# Side-chain swaps in a nanobody modelled against GrlR

The target was GrlR from Rhodopseudomonas, a protein annotated as a negative regulator of type III secretion.

Target sequence: MTNCLRGFYTAEFETARKKAHGVVMLQDGQIRGGDSSFAYVGSYTQDGARVFGNLRGTRHANADHPDHYSVFGIDPVDVDFDGVASDGYVSIEGSARETPSLSMRALLKRIGD

Starting nanobody (VHH): EVQLLESGGGEVQPGGSLRLSCAASGFLFFAYTMSWYRQAPGKQREWVSYIKLAGKTGYAESVKGRFTISRDNAKNTLYLQMSSLRAEDTAVYYCAKIKKFPNDLKSVDAVDVWGQGTLVTVKP

Modelled complex:
Amino acid sequence: MTNCLRGFYTAEFETARKKAHGVVMLQDGQIRGGDSSFAYVGSYTQDGARVFGNLRGTRHANADHPDHYSVFGIDPVDVDFDGVASDGYVSIEGSARETPSLSMRALLKRIGD
Amino acid sequence: EVQLLESGGGEVQPGGSLRLSCAASGFLFFAYTMSWYRQAPGKQREWVSYIKLAGKTGYAESVKGRFTISRDNAKNTLYLQMSSLRAEDTAVYYCAKIKKFPNDLKSVDAVDVWGQGTLVTVKP
Repeated sequence: MTNCLRGFYTAEFETARKKAHGVVMLQDGQIRGGDSSFAYVGSYTQDGARVFGNLRGTRHANADHPDHYSVFGIDPVDVDFDGVASDGYVSIEGSARETPSLSMRALLKRIGD
Repeated sequence: EVQLLESGGGEVQPGGSLRLSCAASGFLFFAYTMSWYRQAPGKQREWVSYIKLAGKTGYAESVKGRFTISRDNAKNTLYLQMSSLRAEDTAVYYCAKIKKFPNDLKSVDAVDVWGQGTLVTVKP
């Protein structure tokens, strides 16, 4: 049985509006990471291959540049997510509480730890 | 090259059971919502069931309680267990890979790639 998600991951996030690329560390139920515009802080629970939790994205860069907006088009953003881990990948679907009709997909690929 | 290869169709008596399988290749199967659709002779293709990547399922009202969708991510295979079959279930059944961002999970417009279909015939 796959056990531990702990590790450092590249992350591709996408909605119908845009893509963003960042990095995340998963450790002891905590998510920490960021991209050029946002810092990510959150938590996850693992139940076998299933992974679920929440993530808050908070701006750390100026909003006047096109790449400074979240894939949801809003900030700050609270994302609830559910997903599955397989062979060094974590595939995630989620939504922001502020725009619940706009789905997000993410693919995490483990690159270290 | 995404491929979806259905099997398990055939003829069955009313009240009988069949299990459909769909072997998937050419994409990260575990990362996508997968669905079954069906098309009866002379009818439009209609949604039957979906299963999301984390295992949440949905069913058309006409099959709820009789059909069970499942997936085996280790084998890249989607299943549809059909029981209590009726004449109205006669159709070609299609495995479908769903787009990342469908407008409506139940619409044919949600489908990225179709399988070739497998015929299920429930005798009168």

The site lay mostly on the target's β-strands, where Val84 and Tyr89 sat among small residues such as Gly83 and Ser91 and charged ones such as Glu14, Glu93 and Arg105. The starting nanobody met it with Phe30 and Ala31 in CDR1, Leu53 and Ala54 in CDR2, and Lys100 and Phe101 in CDR3. Numbering is sequential along each chain and follows no antibody scheme.

All structures were predicted, and every verdict on binding was computed from them rather than measured. Each mutant was made from, and compared with, the best design so far, called the parent.

## 1. F30L

The F30L mutant scored above the starting design and became the parent. In CDR1, Phe30 had rested on the target's Val84, Ser86, Tyr89 and Ser91. Leucine kept only Val84 and Ser91 but added a backbone hydrogen bond to the latter. Elsewhere, the binder's Leu28 reached target Leu107, its Leu53 reached Ser91, and its Lys100 gained a backbone hydrogen bond to Arg105. The smaller side chain may have let the loops settle differently against the strands.

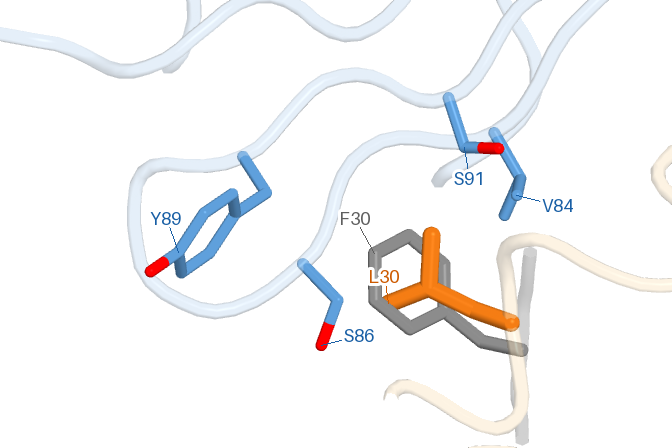
F30L, with the old side chain in gray, the new one in orange, and target Val84, Ser86, Tyr89 and Ser91 in blue. These views use one predicted model apiece and draw its polar contacts as dashes; the text follows the consensus of the predictions, so the two can differ.

## 2. F101R

With F101R, the nanobody was predicted to bind far worse. Phe101 in CDR3 had lain against the target's Glu14, Thr15, Ser103 and Arg105, and the mutant could not be placed reliably on the target. Arginine might have paired with Glu14, but it plausibly cost a flat, nonpolar face while bringing positive charge near Arg105.

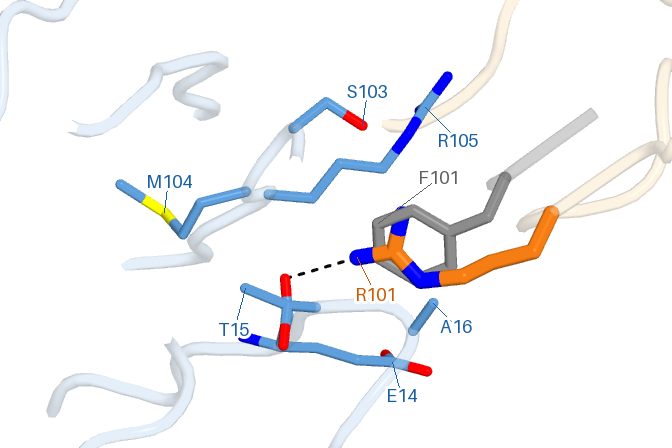
F101R beside target Glu14, Thr15, Ser103 and Arg105.

## 3. L30S and A54S

Together, L30S and A54S had a strongly negative predicted effect. The binder's Leu30 had covered target Val84 and Ser91, and its Ala54 had sat against Asp82 and Gly83. No dependable complex emerged with the serines. Exchanging nonpolar surface for hydroxyls, which are costly to bury unpaired, was a likely cause, though neither swap was tested alone.

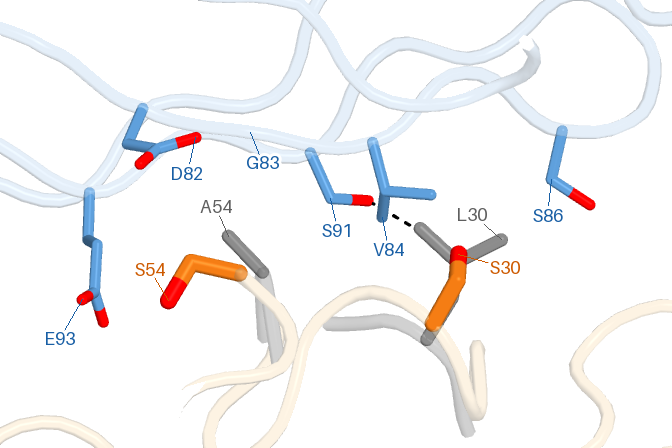
L30S and A54S with target Asp82, Gly83, Val84 and Ser91.

## 4. A31L

The A31L mutant scored below the parent. Leucine preserved this CDR1 position's backbone hydrogen bond to target Arg105 and added contact with Leu107, while the binder's Ala54 gained packing and a backbone hydrogen bond with Glu93. However, binder Leu28 lost target Leu107, and binder Leu30 lost Val84. The binder's Lys100 also gave up its backbone bond to Arg105 and came near the like charge of target Lys19. The added bulk seemed to displace its neighbours.

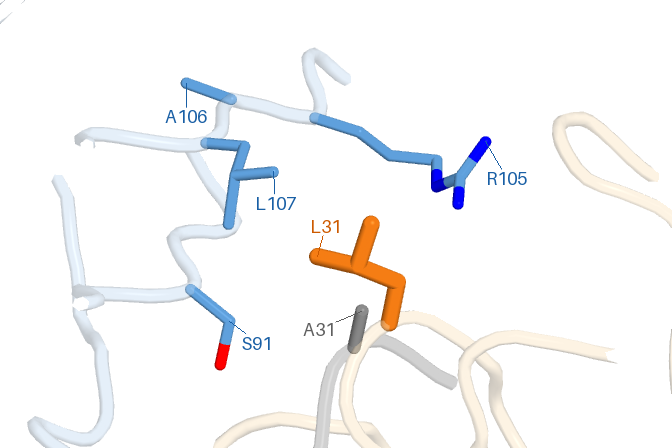
A31L near target Ser91, Arg105 and Leu107.

## 5. F101Y

F101Y was predicted to bind far worse than the parent. The CDR3 phenylalanine's fit against target Glu14, Thr15, Ser103 and Arg105 gave way to an uncertain placement of the whole nanobody. Tyrosine differs only by a hydroxyl, which suggested that the ring's tip had little spare room or no suitable polar partner.

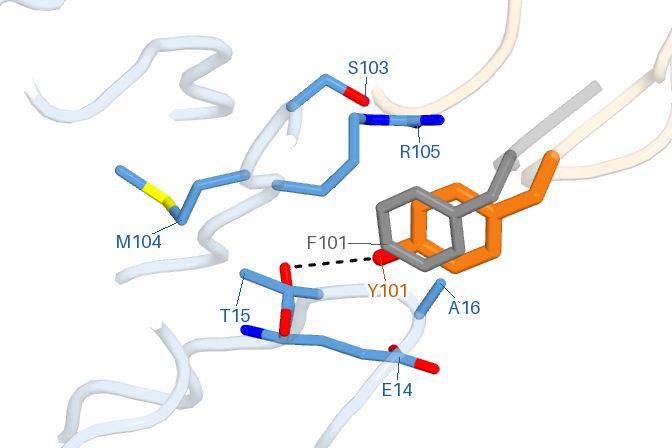
F101Y with target Glu14 to Ala16 and Ser103 to Arg105.

## 6. L28V and K100Y

The predicted effect of L28V with K100Y was negative. In CDR1, valine touched target Tyr89 and Leu107 as leucine had. In CDR3, tyrosine kept the backbone hydrogen bond to target Arg105 and leaned on Glu14 and Arg105, but the lysine's salt bridge with Glu14 was gone. That lost charge pair was the most visible explanation, although the shorter valine may have contributed.

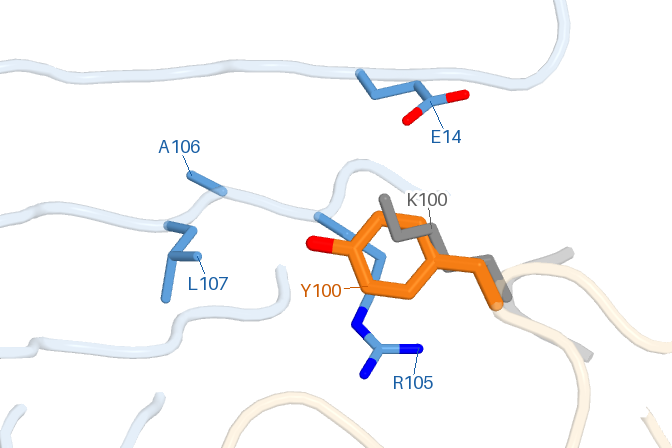
K100Y beside target Glu14, Arg105 and Leu107.

## 7. L53W and F101V

The mutant carrying L53W and F101V scored far below the parent. Leu53 in CDR2 had contacted target Ser91 and Arg105, and the binder's Phe101 had also touched Arg105, along with Glu14, Thr15 and Ser103. One swap added bulk and the other removed it. Without a trustworthy model of the complex, this mutant alone could not separate their effects.

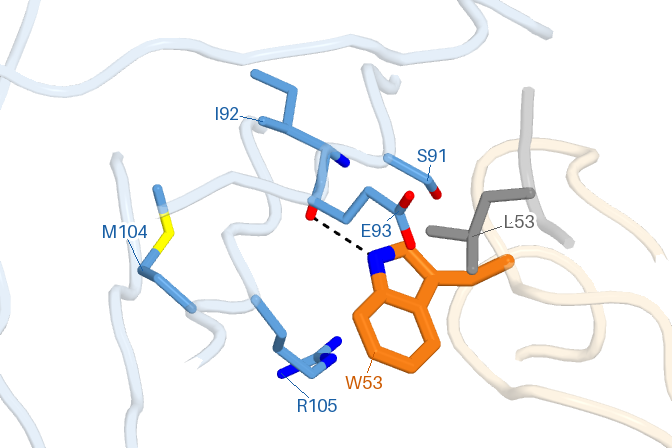
L53W among target Ser91, Ile92, Glu93, Met104 and Arg105.

## 8. A54L

A54L was predicted to bind worse. Like alanine, leucine at this CDR2 position met the target's Asp82 and Gly83, and it also extended to Glu93. No contact was lost, so the contacts did not explain the decline. One possibility was that a larger nonpolar group shielded the acidic side chains from water.

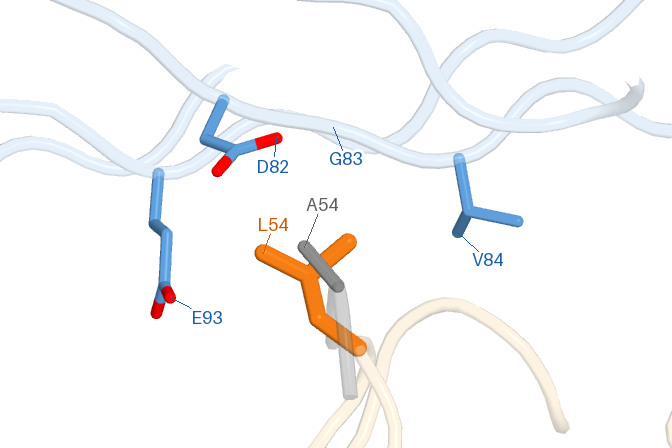
A54L with target Asp82, Gly83, Val84 and Glu93.

## 9. L28F and F101T

Combining L28F with F101T had a large negative predicted effect. The binder's Leu28 had lain against target Tyr89 and Leu107, and the mutant gave no reliable arrangement to compare. In CDR3, a short, branched threonine probably could not span the target surface from Glu14 to Arg105 as phenylalanine had, but the share due to L28F remained unknown.

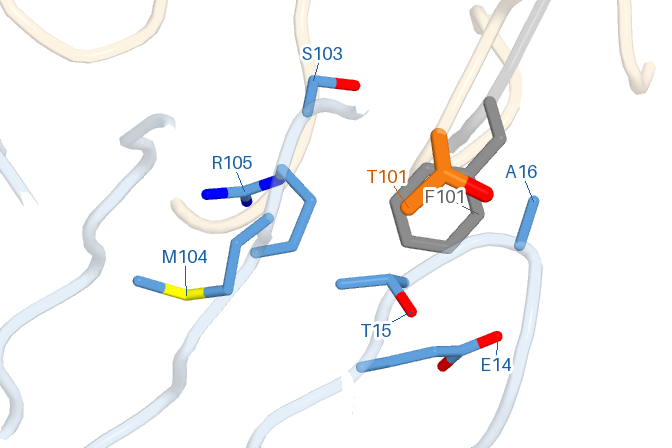
F101T near target Glu14, Thr15, Ser103 and Arg105.

## 10. F101S

On its own, F101S scored far below the parent. Serine removed the CDR3 ring that had covered target Glu14, Thr15, Ser103 and Arg105, and the nanobody's position became uncertain. Even polar residues offer carbon-rich surfaces for a ring to rest on, and serine was presumably too small to use them.

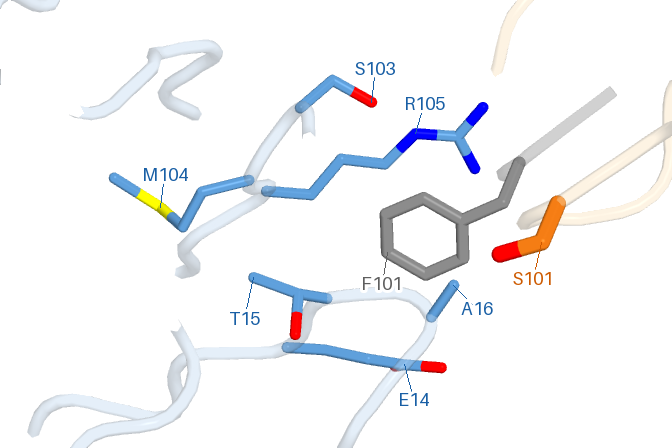
F101S alongside target Glu14, Thr15, Ser103 and Arg105.

## 11. L53W

The single swap L53W was predicted to bind far worse. Leucine in CDR2 had fitted against target Ser91 and Arg105, whereas tryptophan yielded no convincing complex, perhaps because its rigid double ring was too large for the space. This swap was therefore sufficient for a decline like that of mutant 7, leaving the effect of F101V unresolved.

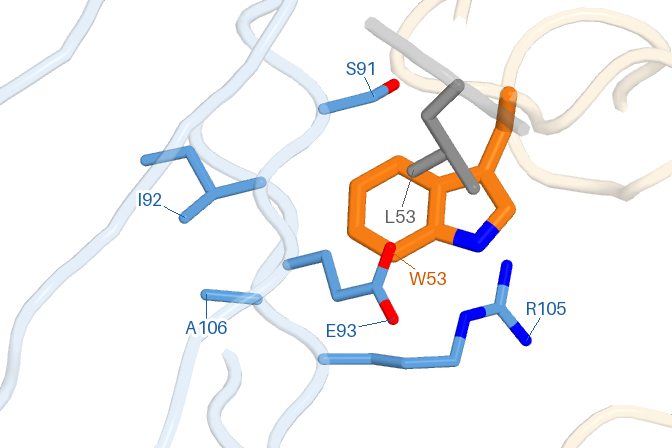
L53W with target Ser91, Ile92, Glu93, Arg105 and Ala106.

## 12. L28F and F101Q

L28F paired with F101Q scored far below the parent. Neither the CDR1 contacts with target Tyr89 and Leu107 nor the CDR3 contacts around target Thr15 and Ser103 could be followed into a credible model. Glutamine is flexible and polar, and was probably a poor substitute for the ring, although L28F again clouded the attribution.

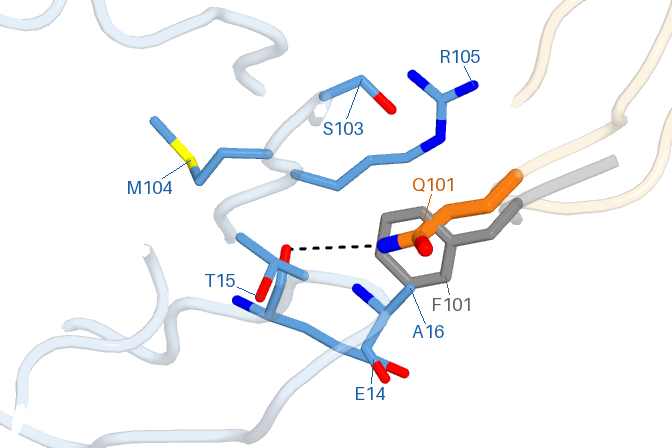
F101Q beside target Glu14, Thr15, Ser103 and Arg105.

## 13. L30S and L53E

For L30S with L53E, the predicted effect was strongly negative. Both binder leucines had touched target Ser91, with Leu30 also on Val84 and Leu53 on Arg105. The mutant found no well-defined position. Lost nonpolar packing could have accounted for this, as could repulsion between the new glutamate and target Glu93.

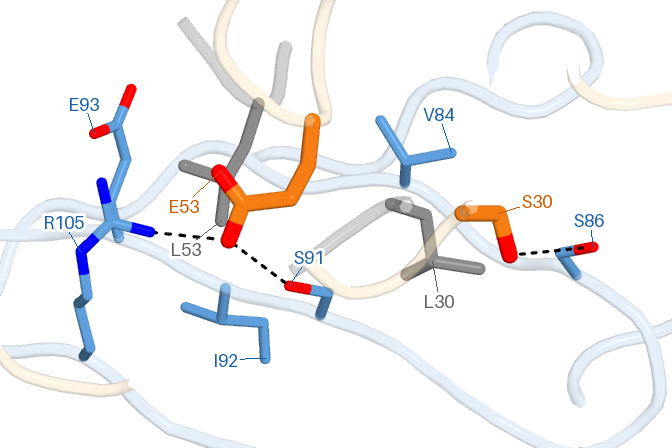
L30S and L53E with target Val84, Ser91, Glu93 and Arg105.

## 14. L28Y

The L28Y mutant was predicted to bind worse. Leucine in CDR1 had touched both Tyr89 and Leu107 of the target, but tyrosine retained only Leu107. The binder's Leu30 picked up target Ser86, apparently without making up the difference. A larger side chain thus did not guarantee broader contact.

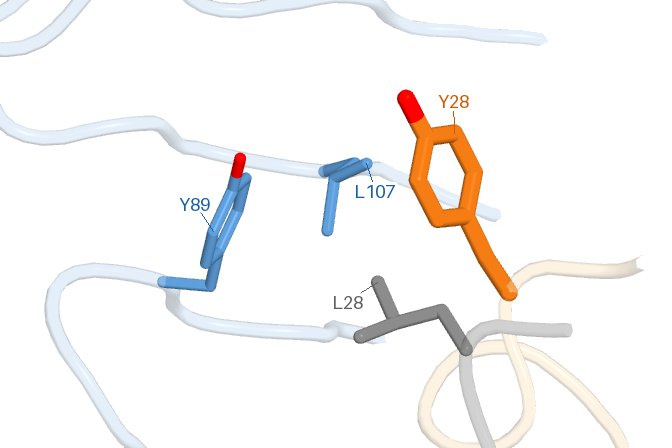
L28Y next to target Tyr89 and Leu107.

## 15. A31N and F101H

With A31N and F101H, the nanobody scored below the parent. Asn31 in CDR1 kept the backbone bond to target Arg105, rested against Ser91 and added hydrogen bonds to both. His101 in CDR3 held target Glu14, Thr15 and Arg105 but lost Ser103. Meanwhile, binder Lys52 gained a salt bridge with target Glu93, and binder Lys100 lost its backbone bond to Arg105. Histidine's flat ring may have partly replaced phenylalanine, or the asparagine's bonds may have cushioned a larger loss.

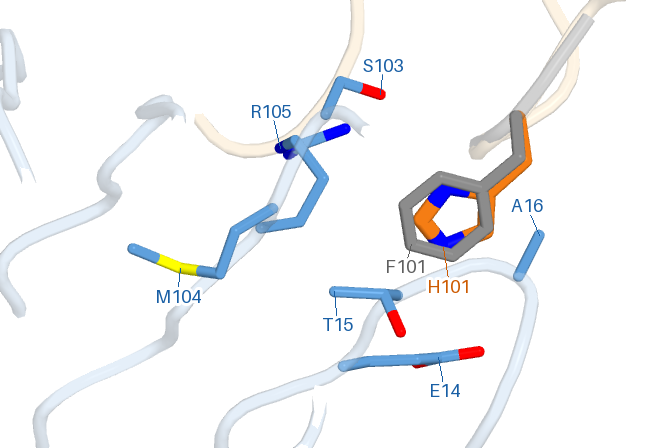
F101H near target Glu14, Thr15, Ser103 and Arg105.

## 16. A31K and F101L

A31K together with F101L was predicted to bind far worse. The binder's Ala31 and Phe101 had both engaged target Arg105, and no secure placement remained after the swaps. Lysine may have been repelled by that arginine, while leucine offered nonpolar bulk without a flat face. Either could have been responsible.

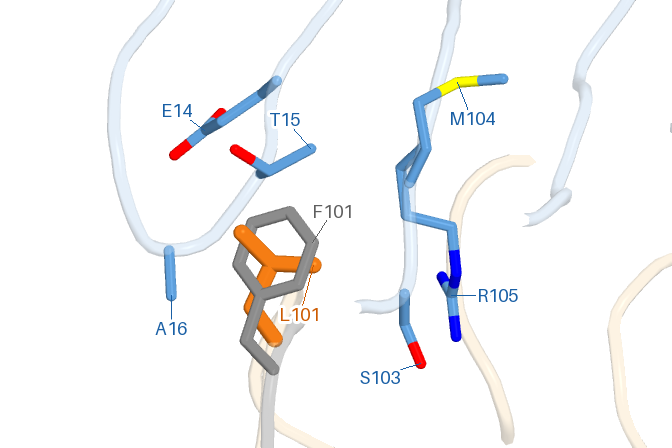
F101L with target Glu14 to Ala16 and Ser103 to Arg105.

## 17. A31D and L53I

The predicted effect of A31D with L53I was positive, and this mutant became the parent. Asp31 in CDR1 retained the backbone hydrogen bond to target Arg105 and added a salt bridge with it, as well as packing and a hydrogen bond with Ser91. Ile53 in CDR2 kept leucine's contacts with target Ser91 and Arg105 and extended to Ile92 and Glu93. Complementary charge and a differently branched side chain of the same size both plausibly helped, but neither swap was isolated.

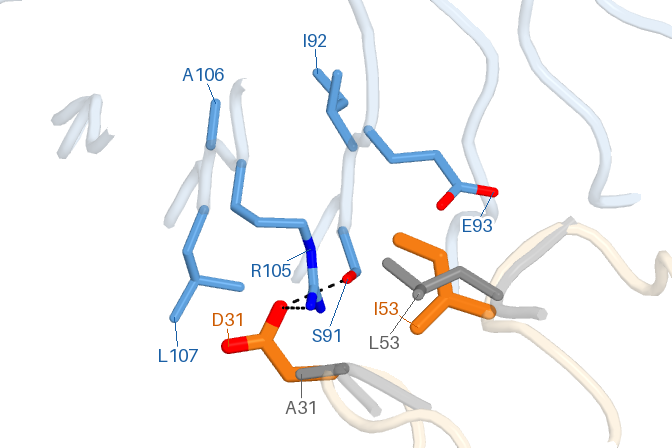
A31D and L53I among target Ser91, Ile92, Glu93 and Arg105.

## 18. K100D

K100D scored far below the new parent. Lys100 in CDR3 had only grazed target Glu14 and Arg105 in that parent, yet the aspartate mutant could not be positioned with any certainty. Lost contact hardly explained so large a change. Placing a negative charge near Glu14 was a more likely cause.

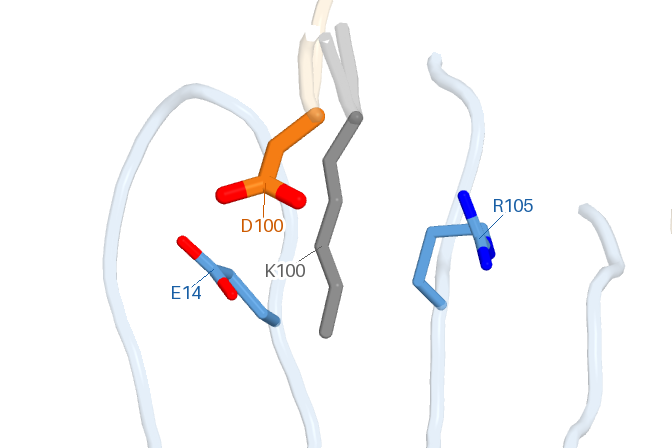
K100D, laid onto the earlier design's pose, beside target Glu14 and Arg105.

## 19. L30F

The L30F mutant was predicted to bind better and was carried forward. Leu30 in CDR1 had touched target Val84, Tyr89 and Ser91, with a backbone hydrogen bond to Ser91. Phenylalanine gave up Val84 and that bond but spread across Ser86, Tyr89, Ser91 and Leu107, while the binder's Leu28 lost Tyr89 and Leu107. This reversed the swap of mutant 1, suggesting that the preferred side chain here depended on the residues at binder positions 31 and 53.

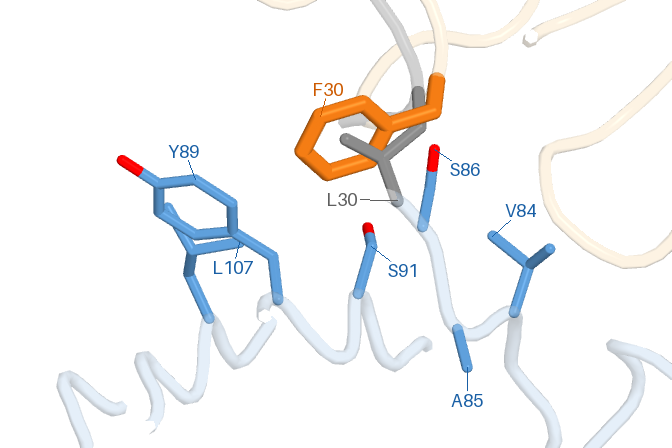
L30F with target Val84, Ser86, Tyr89, Ser91 and Leu107.

## The resulting design and the site's preferences

Mutant 19 was the best of the series. It differed from the starting nanobody only by A31D and L53I, and was predicted to bind far better, with a confidently modelled interface.

Final sequence: EVQLLESGGGEVQPGGSLRLSCAASGFLFFDYTMSWYRQAPGKQREWVSYIKIAGKTGYAESVKGRFTISRDNAKNTLYLQMSSLRAEDTAVYYCAKIKKFPNDLKSVDAVDVWGQGTLVTVKP

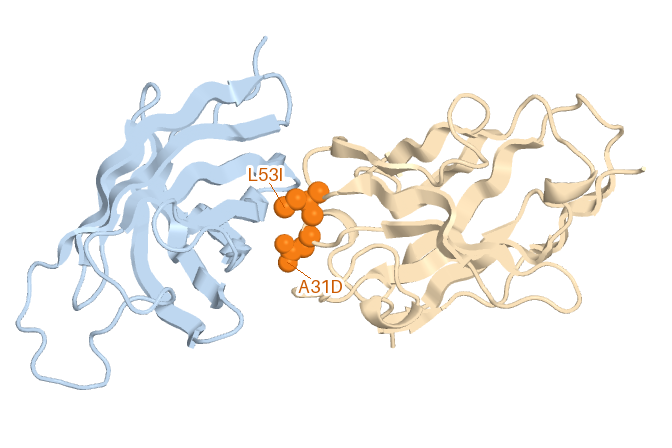
The whole final complex, with the target in pale blue, the binder in pale orange and the side chains that differ from the start as orange spheres.

In CDR1 and CDR2, the predictions favored aspartate at binder position 31, bonded to target Arg105 and Ser91, in combination with isoleucine at 53, lying along target Ser91, Ile92 and Glu93. Binder position 30 suited a substantial nonpolar side chain, with phenylalanine preferred once that pair was present. At position 54, alanine fared better than leucine against target Asp82 and Gly83.

In CDR3, they favored lysine at 100, which formed a salt bridge with target Glu14 in the final model, and phenylalanine at 101, resting on target Glu14, Thr15, Ser103 and Arg105. Every mutant that replaced this phenylalanine scored below its parent, even the one that merely added a hydroxyl.

The predictions argued against extra bulk in the form of tyrosine at binder position 28, leucine at 31 or 54, or tryptophan at 53. They also disfavored aspartate at 100 and, on the weaker evidence of paired swaps, polar replacements at 30 and 53. Overall, they favored closely sized nonpolar side chains against the strands, with opposite charges facing the target's Arg105 and Glu14.